# A Helical Minibinder Against V-Type ATPase Subunit E

The starting design is a 79-residue minibinder that lies against subunit E of the V-type proton ATPase from an unclassified Candidatus Arthromitus.

Target sequence: MSDFKNLVDKIISDAELKKRDIVDKAKEESEKIVLNKIEEANDYKEKILNRARVEGKELREKMISKCELKIRNNRLDAKRKVLDEIFDKSLSQLLNLDKDEFKSYLVRTLNNLKLNGEYGLLISSDYSDIIPELLVDLNSKVSDDLKILEVKPSDNLKGGFILEKDGVFINYSFEVLVDSIRDEIEFEVSNLLFN

Starting design: MSETKADTKLEQLRKFVIHFKAAEENQEKMEKLEEKIEEDGEPSEEDEEKLEELYEYQEYNYEELKEILVMIDSGQKIQ

The predicted pose of the binder on its target:
């Protein structure tokens, strides 16, 4: 009786141990599969995040480069406007010289040119009323090598003077002198814009 | 005969052009050296010294331009 019962109990116990081992191995395999899938999902997530970070950095850099170009172009336009104001104001001040200051400029400039011979002089019509006095003053104060034959008013200049000899005109008007100085800057600004 | 007010105004414009052109050229040099330093990550002692010289020259040019602009804006030397 006890020997048979002990054999049966052993057979049942061995079957339960084998059953438990099969279930435990199946759980381990299931847990390994789940962990591998989680790892694969995390790797894929990290690749997506890294690609998005790289693409975002590239886009940000492109946007910054575009903004820098726009700022440069706006700065060049602002510089041109400031330059125009400076030259326009300076020309206006030169065009509004009082008559004594204009006479002094003429005498000094004609002497510094070291001209020889006989010339006609054109000035702005705004100074027409001083022409007789001016002609006398100029010829008394300029070099003996230079003679001003006549001074004529002209509407072809706003300030400064134009010399005439034998149909040849030498333009010393203020608008031409100021434009010549301005052109040195505008040439360089144009080069910066095209290069 | 001494300089007239008109001569002074024209000379102010000529000096303005000189310093404006110098400032523009120097600005390009400053920007190029700043880009080089940024790409290198850490400036050499030579590059830092050169950049400081460029900054000092730019300050000089701006001080000269500022003085000329004040004179032109006021118009005091014409009157």
């Amino acid at each position: 009786m006890s020997d048979f019962k002990n054999l049966v109990d052993k057979i049942i116990s061995d079957a339960e141990l084998k059953k438990r081992d099969i279930v435990d191995k199946a759980k381990e395999e299931s847990e390994k599969i789940v962990l591998n899938k989680i790892e694969e999902a995390n790797d894929y997530k990290e690749k997506i995040l890294n690609r998005a970070r790289v693409e975002g950095k590239e886009l940000r850099e492109k946007m910054i480069s575009k903004c820098e170009l726009k700022i440069r172009n706006n700065r060049l336009d602002a510089k041109r406007k400031v330059l125009d104001e400076i030259f326009d104001k300076s020309l206006s001040q030169l065009l509004n010289l009082d008559k004594d200051e204009f006479k002094s400029y003429l005498v000094r400039t004609l002497n510094n040119l070291k001209l020889n011979g006989e010339y006609g002089l054109l000035i702005s019509s705004d100074y027409s009323d001083i022409i007789p006095e001016l002609l006398v003053d100029l010829n008394s104060k300029v070099s003996d090598d230079l003679k001003i034959l006549e001074v004529k008013p002209s509407d072809n200049l706003k300030g400064g003077f134009i010399l005439e000899k034998d149909g040849v005109f030498i333009n010393y008007s203020f608008e031409v002198l100021v434009d010549s100085i301005r052109d040195e800057i505008e040439f360089e600004v144009s080069n910066l814009l095209f290069n | 005969m001494s300089e007239t007010k008109a001569d002074t105004k024209l000379e102010q414009l000529r000096k303005f052009v000189i310093h404006f052109k110098a400032a523009e050229e120097n600005q390009e040099k400053m920007e190029k050296l700043e880009e080089k330093i940024e790409e290198d990550g850490e400036p050499s002692e030579e590059d830092e010294e050169k950049l400081e010289e460029l900054y000092e020259y730019q300050e000089y040019n701006y001080e000269e331009l500022k003085e000329i602009l004040v004179m032109i804006d006021s118009g005091q030397k014409i009157q």

The binder's first helix lays Ala6, Leu10, Leu13, Phe16, Val17 and Phe20 along a largely nonpolar, helical surface of the target. Its N-terminal loop rests by target Tyr105 and Arg108, while its second helix touches target Ile86, Lys89 and Gln93.

All structures and binding effects described here are computed, not measured. Each variant is made from, and compared with, the best design so far, called the template.

## 1. E28R/I78A

The bottom line on E28R/I78A is that predicted binding is essentially unaffected. Binder residue 28, on the first helix, only grazes target Leu192 with either charge, and loop residue 78 has no lasting contact. Binder Glu24 adds packing against target Lys79, but the starting design remains the template.

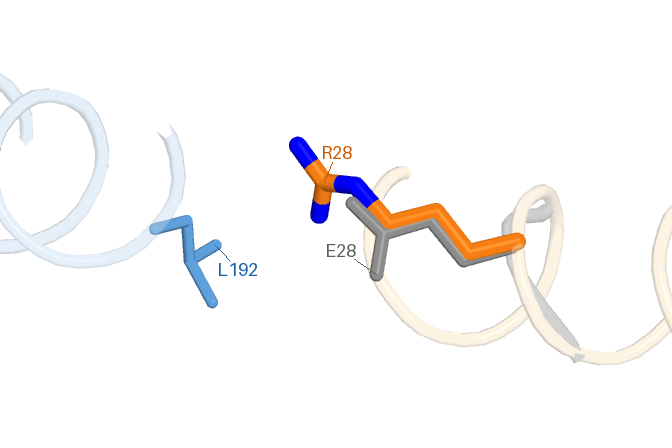
E28R near target Leu192, with the old binder overlaid on the new pose; old side chains are gray, new ones orange and target residues blue. Here and below, any dashes link polar atoms that lie close in one sampled model; some don't hold up in repeat predictions, and the text doesn't count them.

## 2. M1S/S2N

Once M1S/S2N is introduced, the binder is predicted to be neither tighter nor weaker. Its N-terminal loop gives up both packing and a backbone hydrogen bond with target Arg108, and its Lys21 leaves target Glu188. These contacts appear to contribute little, and the template stands.

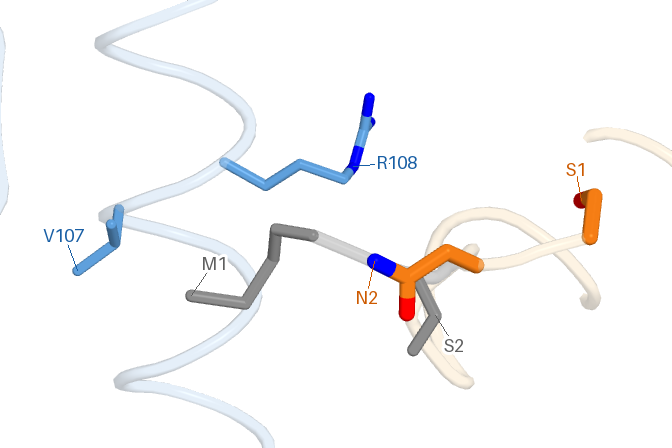
M1S/S2N beside target Val107 and Arg108.

## 3. D7E/L69F

Judged against the template, the D7E/L69F variant has a firmer predicted hold. On the binder's first helix, Glu7 preserves the aspartate's salt bridge to target Arg108 and packing on Tyr105. On the second, the larger Phe69 reaches target Val82 as well as Ile86. Binder Met1 also gains a backbone hydrogen bond to Arg108. Either substitution could be responsible, and both enter the template.

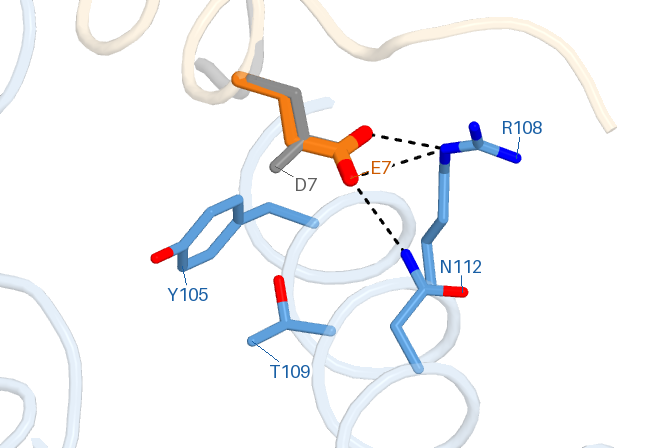
D7E with target Tyr105, Arg108, Thr109 and Asn112.

## 4. Y62E/Q76Y

For Y62E/Q76Y, the computed result is unchanged binding. Neither binder residue 62, in the second helix, nor residue 76, in the following loop, engages the target steadily before or after substitution. The template is retained.

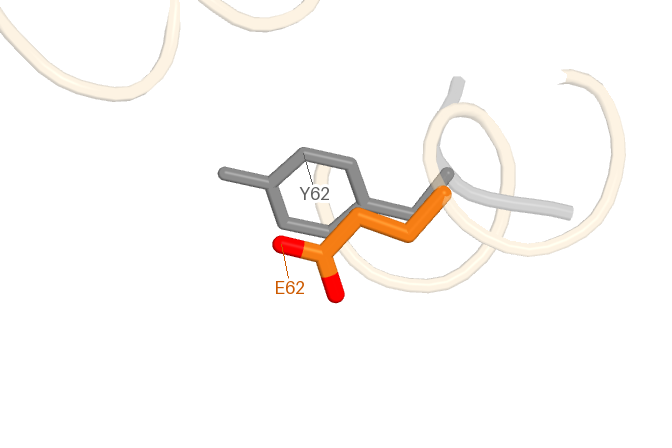
Y62E, with no target residue close enough to draw.

## 5. A6V/L10W

With A6V/L10W in place, the design becomes a weaker binder in the model. Binder Val6 adds target Leu94 and Leu97 to its partners, and Trp10 adds Phe174, Val178 and Ile181. However, binder Glu7 loses its packing on target Tyr105, and binder Leu13 leaves Val178. The extra bulk may prop the first helix away from the surface, and the pair is discarded.

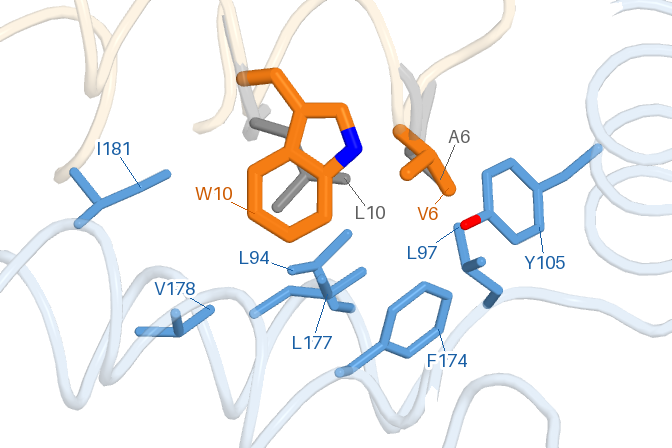
A6V/L10W among target Leu94, Leu97, Tyr105, Phe174, Leu177, Val178 and Ile181.

## 6. L10M/F16M/F20W/D73V

Relative to the template, L10M/F16M/F20W/D73V has a far looser predicted grip. Binder Met10 trades target Leu94 for Tyr105, Met16 keeps Leu83 and Ile86, and Trp20 extends to Arg80. Binder Val73 forfeits the salt bridge to target Lys89, although it also removes a like charge near Glu85. The lost ion pair and altered nonpolar fit are both plausible causes, and nothing is carried forward.

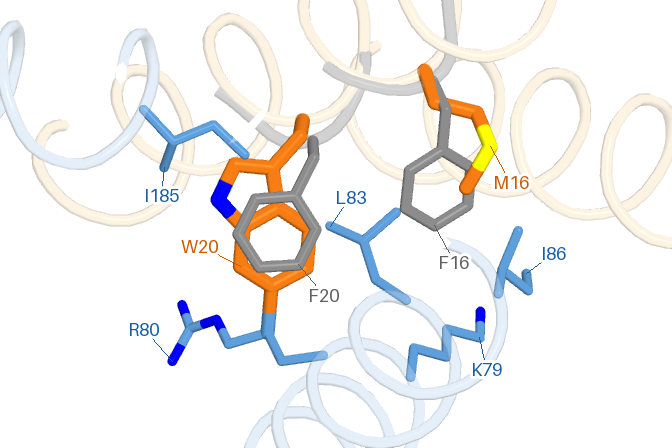
F16M/F20W with target Lys79, Arg80, Leu83, Ile86 and Ile185, the old binder overlaid on the new pose.

## 7. L13Q/E24G

The verdict on L13Q/E24G is much poorer predicted binding, with no reliable placement on the target. The template's Leu13 nestles among target Phe87, Ser90, Val178 and Ile181, where a polar amide would probably be costly to bury. Glycine at binder position 24 cannot form the salt bridge to target Lys79 and may destabilize the helix. The template is kept.

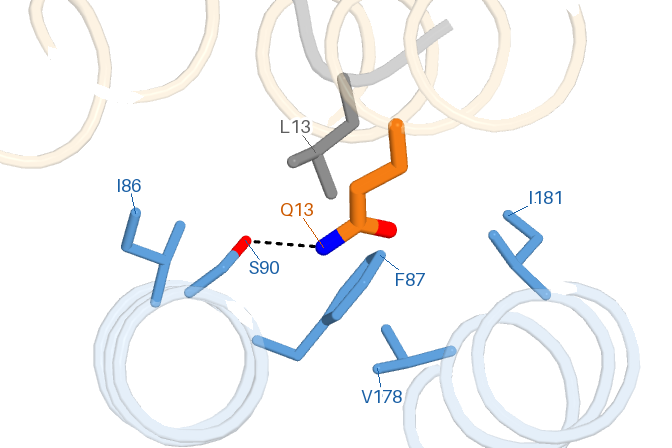
L13Q with target Ile86, Phe87, Ser90, Val178 and Ile181.

## 8. K9V/F20Y/E28H/F69V

Introducing K9V/F20Y/E28H/F69V yields a binder predicted to be tighter. Binder Val9 sheds the lysine's hydrogen bond to target Gln93 but still packs on Ser90 and Leu94, plausibly a better setting for a small nonpolar group. Binder Tyr20 keeps target Leu83 and Ile185 while releasing Lys79, Val69 keeps only Ile86, and His28 stays out of contact. Binder Lys5 and Asp73 gain packing on target Leu97 and Lys89, respectively. Credit cannot be divided, and all four substitutions join the template.

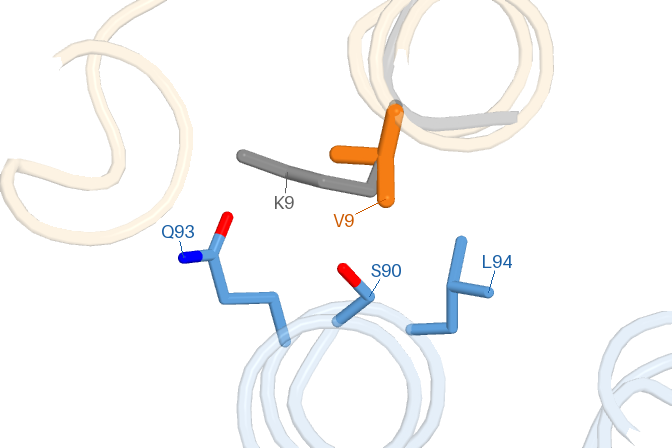
K9V beside target Ser90, Gln93 and Leu94.

## 9. A6L/I72M

Compared with the template, A6L/I72M has a much looser computed hold, and no trustworthy pose emerges. Binder Ala6 fits against target Leu97, Tyr105 and Phe174, where leucine may simply lack room. Replacing binder Ile72 could also disturb the second helix's packing on target Ile86 and Ser90. Neither substitution is adopted.

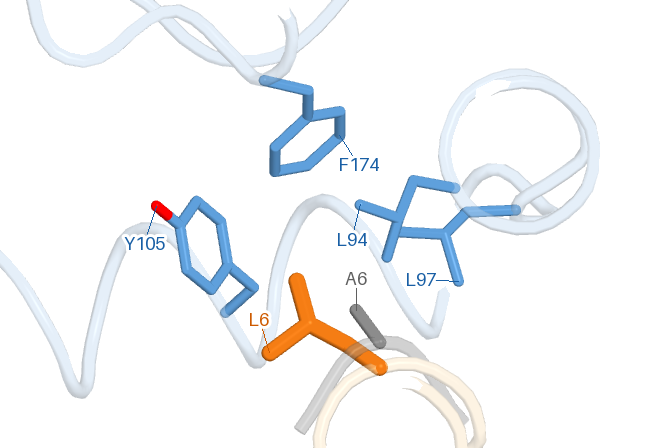
A6L with target Leu94, Leu97, Tyr105 and Phe174.

## 10. E3P/G75A

The net effect of E3P/G75A is that modelled binding stays about level. Both substitutions restrict binder loops, but residue 3 still only brushes target Arg108, and residue 75 only brushes Gln93. Binder Asp73 loses packing on target Lys89 without evident cost. The template is unchanged.

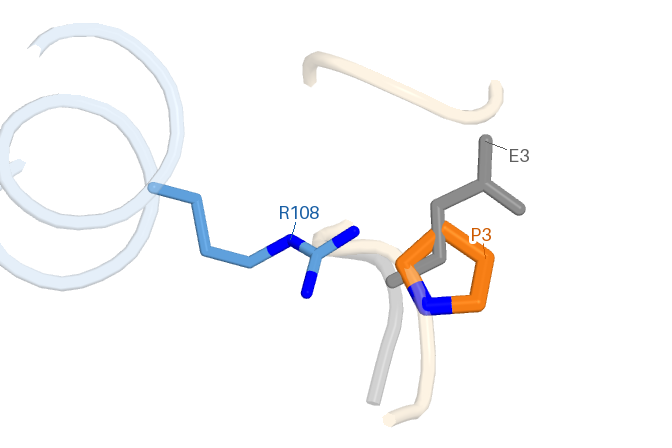
E3P near target Arg108.

## 11. E25K/V69F

Once it carries E25K/V69F, the binder is expected to be no tighter and no weaker. Binder Lys25 comes just within reach of target Leu192, and Phe69 spreads from target Ile86 onto Val82 and Glu85. The broader contact brings no evident benefit, so the template keeps Glu25 and Val69.

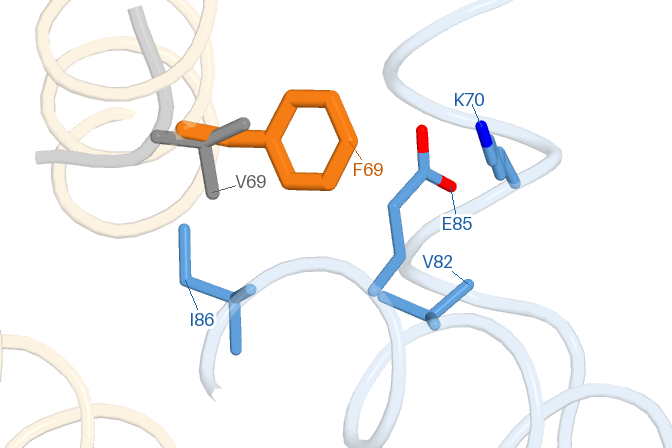
V69F with target Lys70, Val82, Glu85 and Ile86.

## 12. I72V/Q76Y

Set against the template, I72V/Q76Y holds the target more firmly in the prediction. Binder Val72 keeps target Ile86 and gains Lys89, giving up Ser90 and a backbone hydrogen bond to Gln93. Binder Tyr76, unlike the glutamine, packs on Ser90 and Gln93 and hydrogen-bonds to Ser90, while binder Lys5 gains a hydrogen bond to Gln93.

Tyr76 found no steady partner in variant 4, so the shorter Val72, or the intervening K9V, may make room for its ring. Both new substitutions pass into the template.

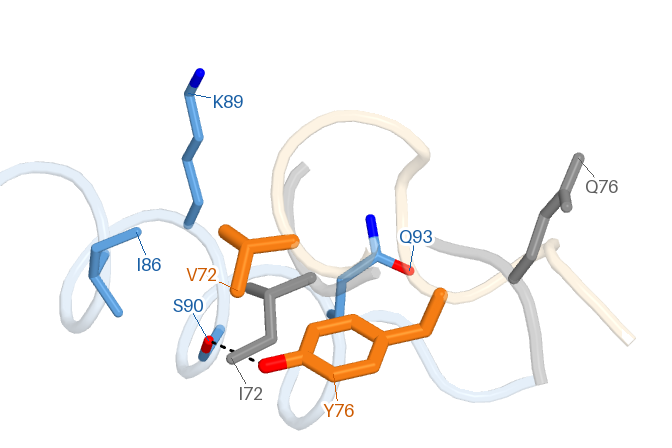
I72V/Q76Y with target Ile86, Lys89, Ser90 and Gln93.

## 13. A6N/E25K

The bottom line on A6N/E25K is far poorer predicted binding. Binder Asn6 loses the alanine's contacts with target Leu97, Tyr105 and Phe174, and the binder's first two residues detach from target Arg108. New contacts elsewhere, including binder Tyr20 on target Val189, do not compensate. Since the peripheral E25K was tolerated in variant 11, the larger, polar Asn6 is the likelier cause. The template stands.

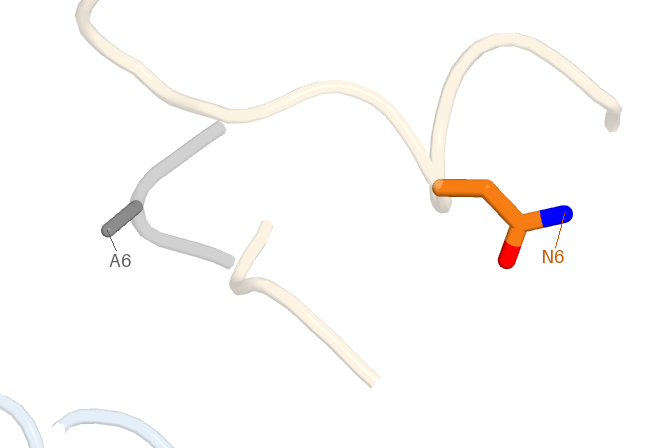
A6N, with the old binder overlaid on the new pose and no target residue near enough to draw.

## 14. V17A/V69F

With V17A/V69F introduced, the binder's computed affinity neither rises nor falls appreciably. Binder Ala17 retains target Ile185 but no longer reaches Ile181, and Phe69 touches only Ile86, as valine does. A new salt bridge from binder Lys21 to target Glu184 may offset the lost packing. The template is retained.

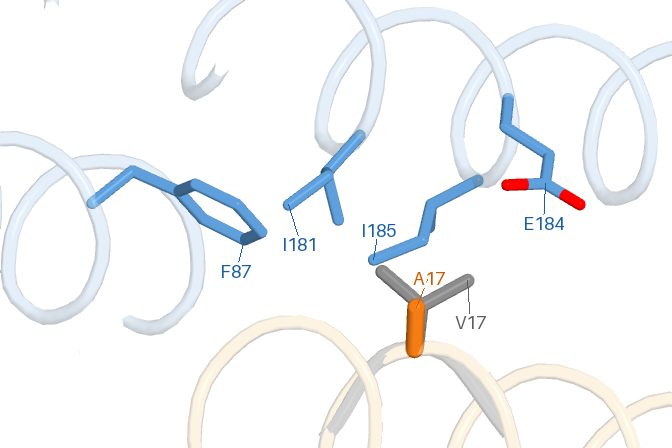
V17A with target Phe87, Ile181, Glu184 and Ile185.

## 15. K21I/D40E

Judged against the template, K21I/D40E has a predicted hold that is neither firmer nor looser. Binder Ile21 keeps the packing on target Glu188 and adds Ile185, while residue 40 remains out of contact. Position 21 appears to accept charged or nonpolar side chains, and the template stays as it is.

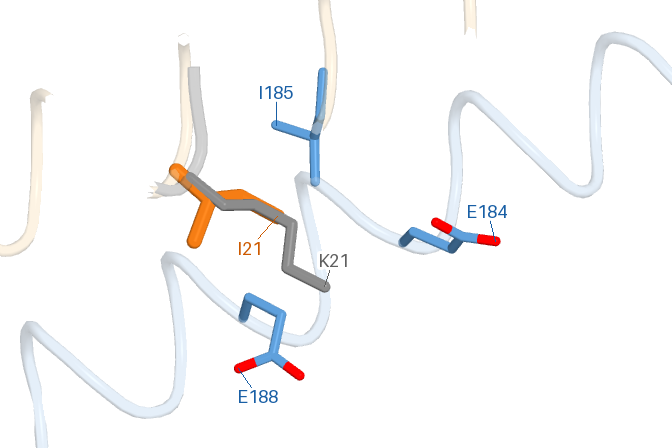
K21I with target Glu184, Ile185 and Glu188.

## 16. A23D/V69F

For A23D/V69F, the prediction is essentially unaffected binding. Binder Asp23 forms a salt bridge to target Lys79, which alanine does not contact, and Phe69 again packs only on Ile86. The ion pair may add little because binder Glu24 already serves that lysine in the template. Neither substitution is kept.

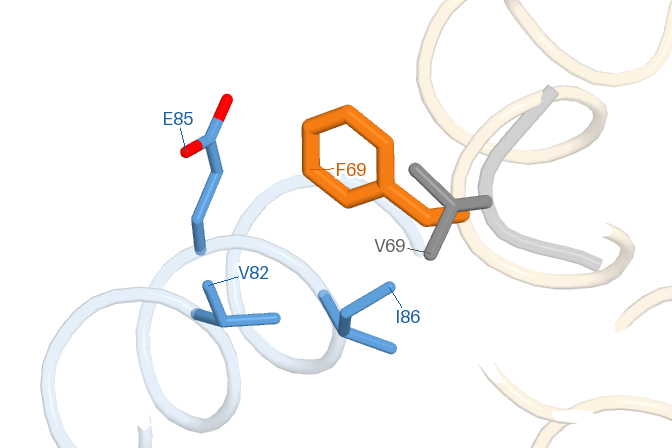
V69F with target Val82, Glu85 and Ile86.

## 17. K5Y/L13M/R14Y/E25S

Once K5Y/L13M/R14Y/E25S is introduced, the design is modelled as a weaker binder. Binder Tyr5, Tyr14 and Ser25 keep their predecessors' partners, but Met13 loses target Ile181. Binder Ala6 also slips off target Phe174, and Tyr20 off Leu83. Unbranched methionine may fill the central site less well than leucine, although the other substitutions could contribute. The template is unchanged.

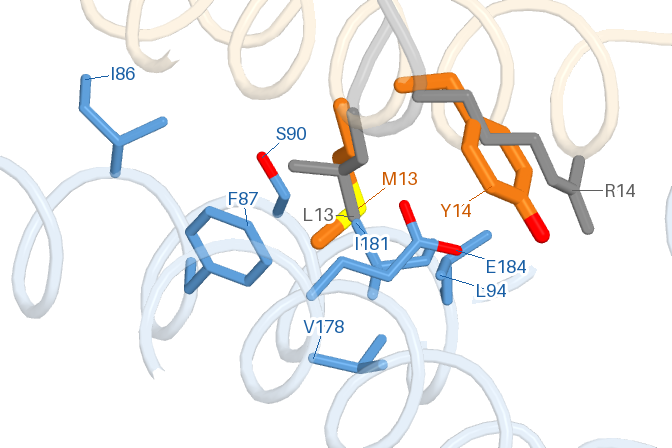
L13M/R14Y among target Ile86, Phe87, Ser90, Leu94, Val178, Ile181 and Glu184.

## 18. A6K/E24R

Relative to the template, A6K/E24R has a far looser predicted hold, and its position on the target is uncertain. Binder Lys6 would bring a long, charged chain into the alanine's nonpolar niche, and Arg24 would replace the salt bridge to target Lys79 with like charges. Either could be disruptive, and both are rejected.

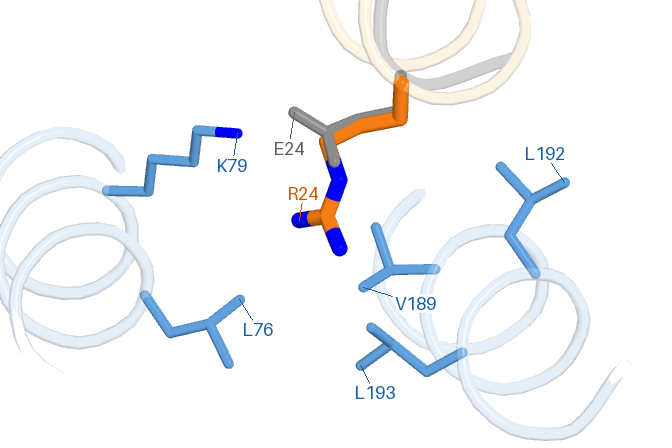
E24R with target Leu76, Lys79, Val189, Leu192 and Leu193, the variant overlaid on the earlier design's pose.

## What the target asks of a binder

The best design overall is variant 12, which differs from the start by D7E/K9V/F20Y/E28H/L69V/I72V/Q76Y. It is predicted to bind far better, and its modelled interface is confident.

Final design: MSETKAETVLEQLRKFVIHYKAAEENQHKMEKLEEKIEEDGEPSEEDEEKLEELYEYQEYNYEELKEIVVMVDSGYKIQ

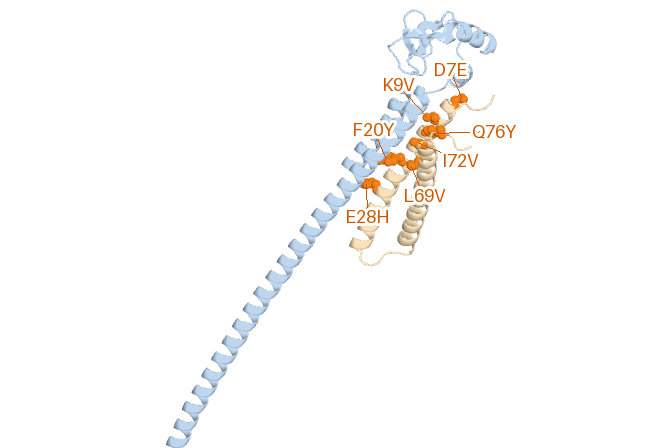
The final complex, with the target pale blue, the binder pale orange and side chains that differ from the start as orange spheres.

The predictions favor a closely fitted nonpolar face on the binder's first helix, with the caution that every substitution was tested alongside others. Binder position 6 suits alanine, against target Leu97, Tyr105 and Phe174. Leucine is favored at 10, against target Leu94 and Leu177, and at 13, against Phe87, Val178 and Ile181. Binder Val9, Phe16, Val17 and Tyr20 complete this face.

Around it, the favored design keeps acidic residues at binder positions 7, 24 and 73, opposite target Arg108, Lys79 and Lys89. It also pairs a compact Val72 with Tyr76, whose ring and hydroxyl engage target Ser90. Binder positions 17, 21 and 69 allow some latitude.

The changes to avoid, on these predictions, are anything larger than alanine at binder position 6, replacement of Leu10 or Leu13, and loss or reversal of the charge at 24 or 73. Extra contacts alone do not ensure better predicted binding, especially when added bulk displaces neighboring residues.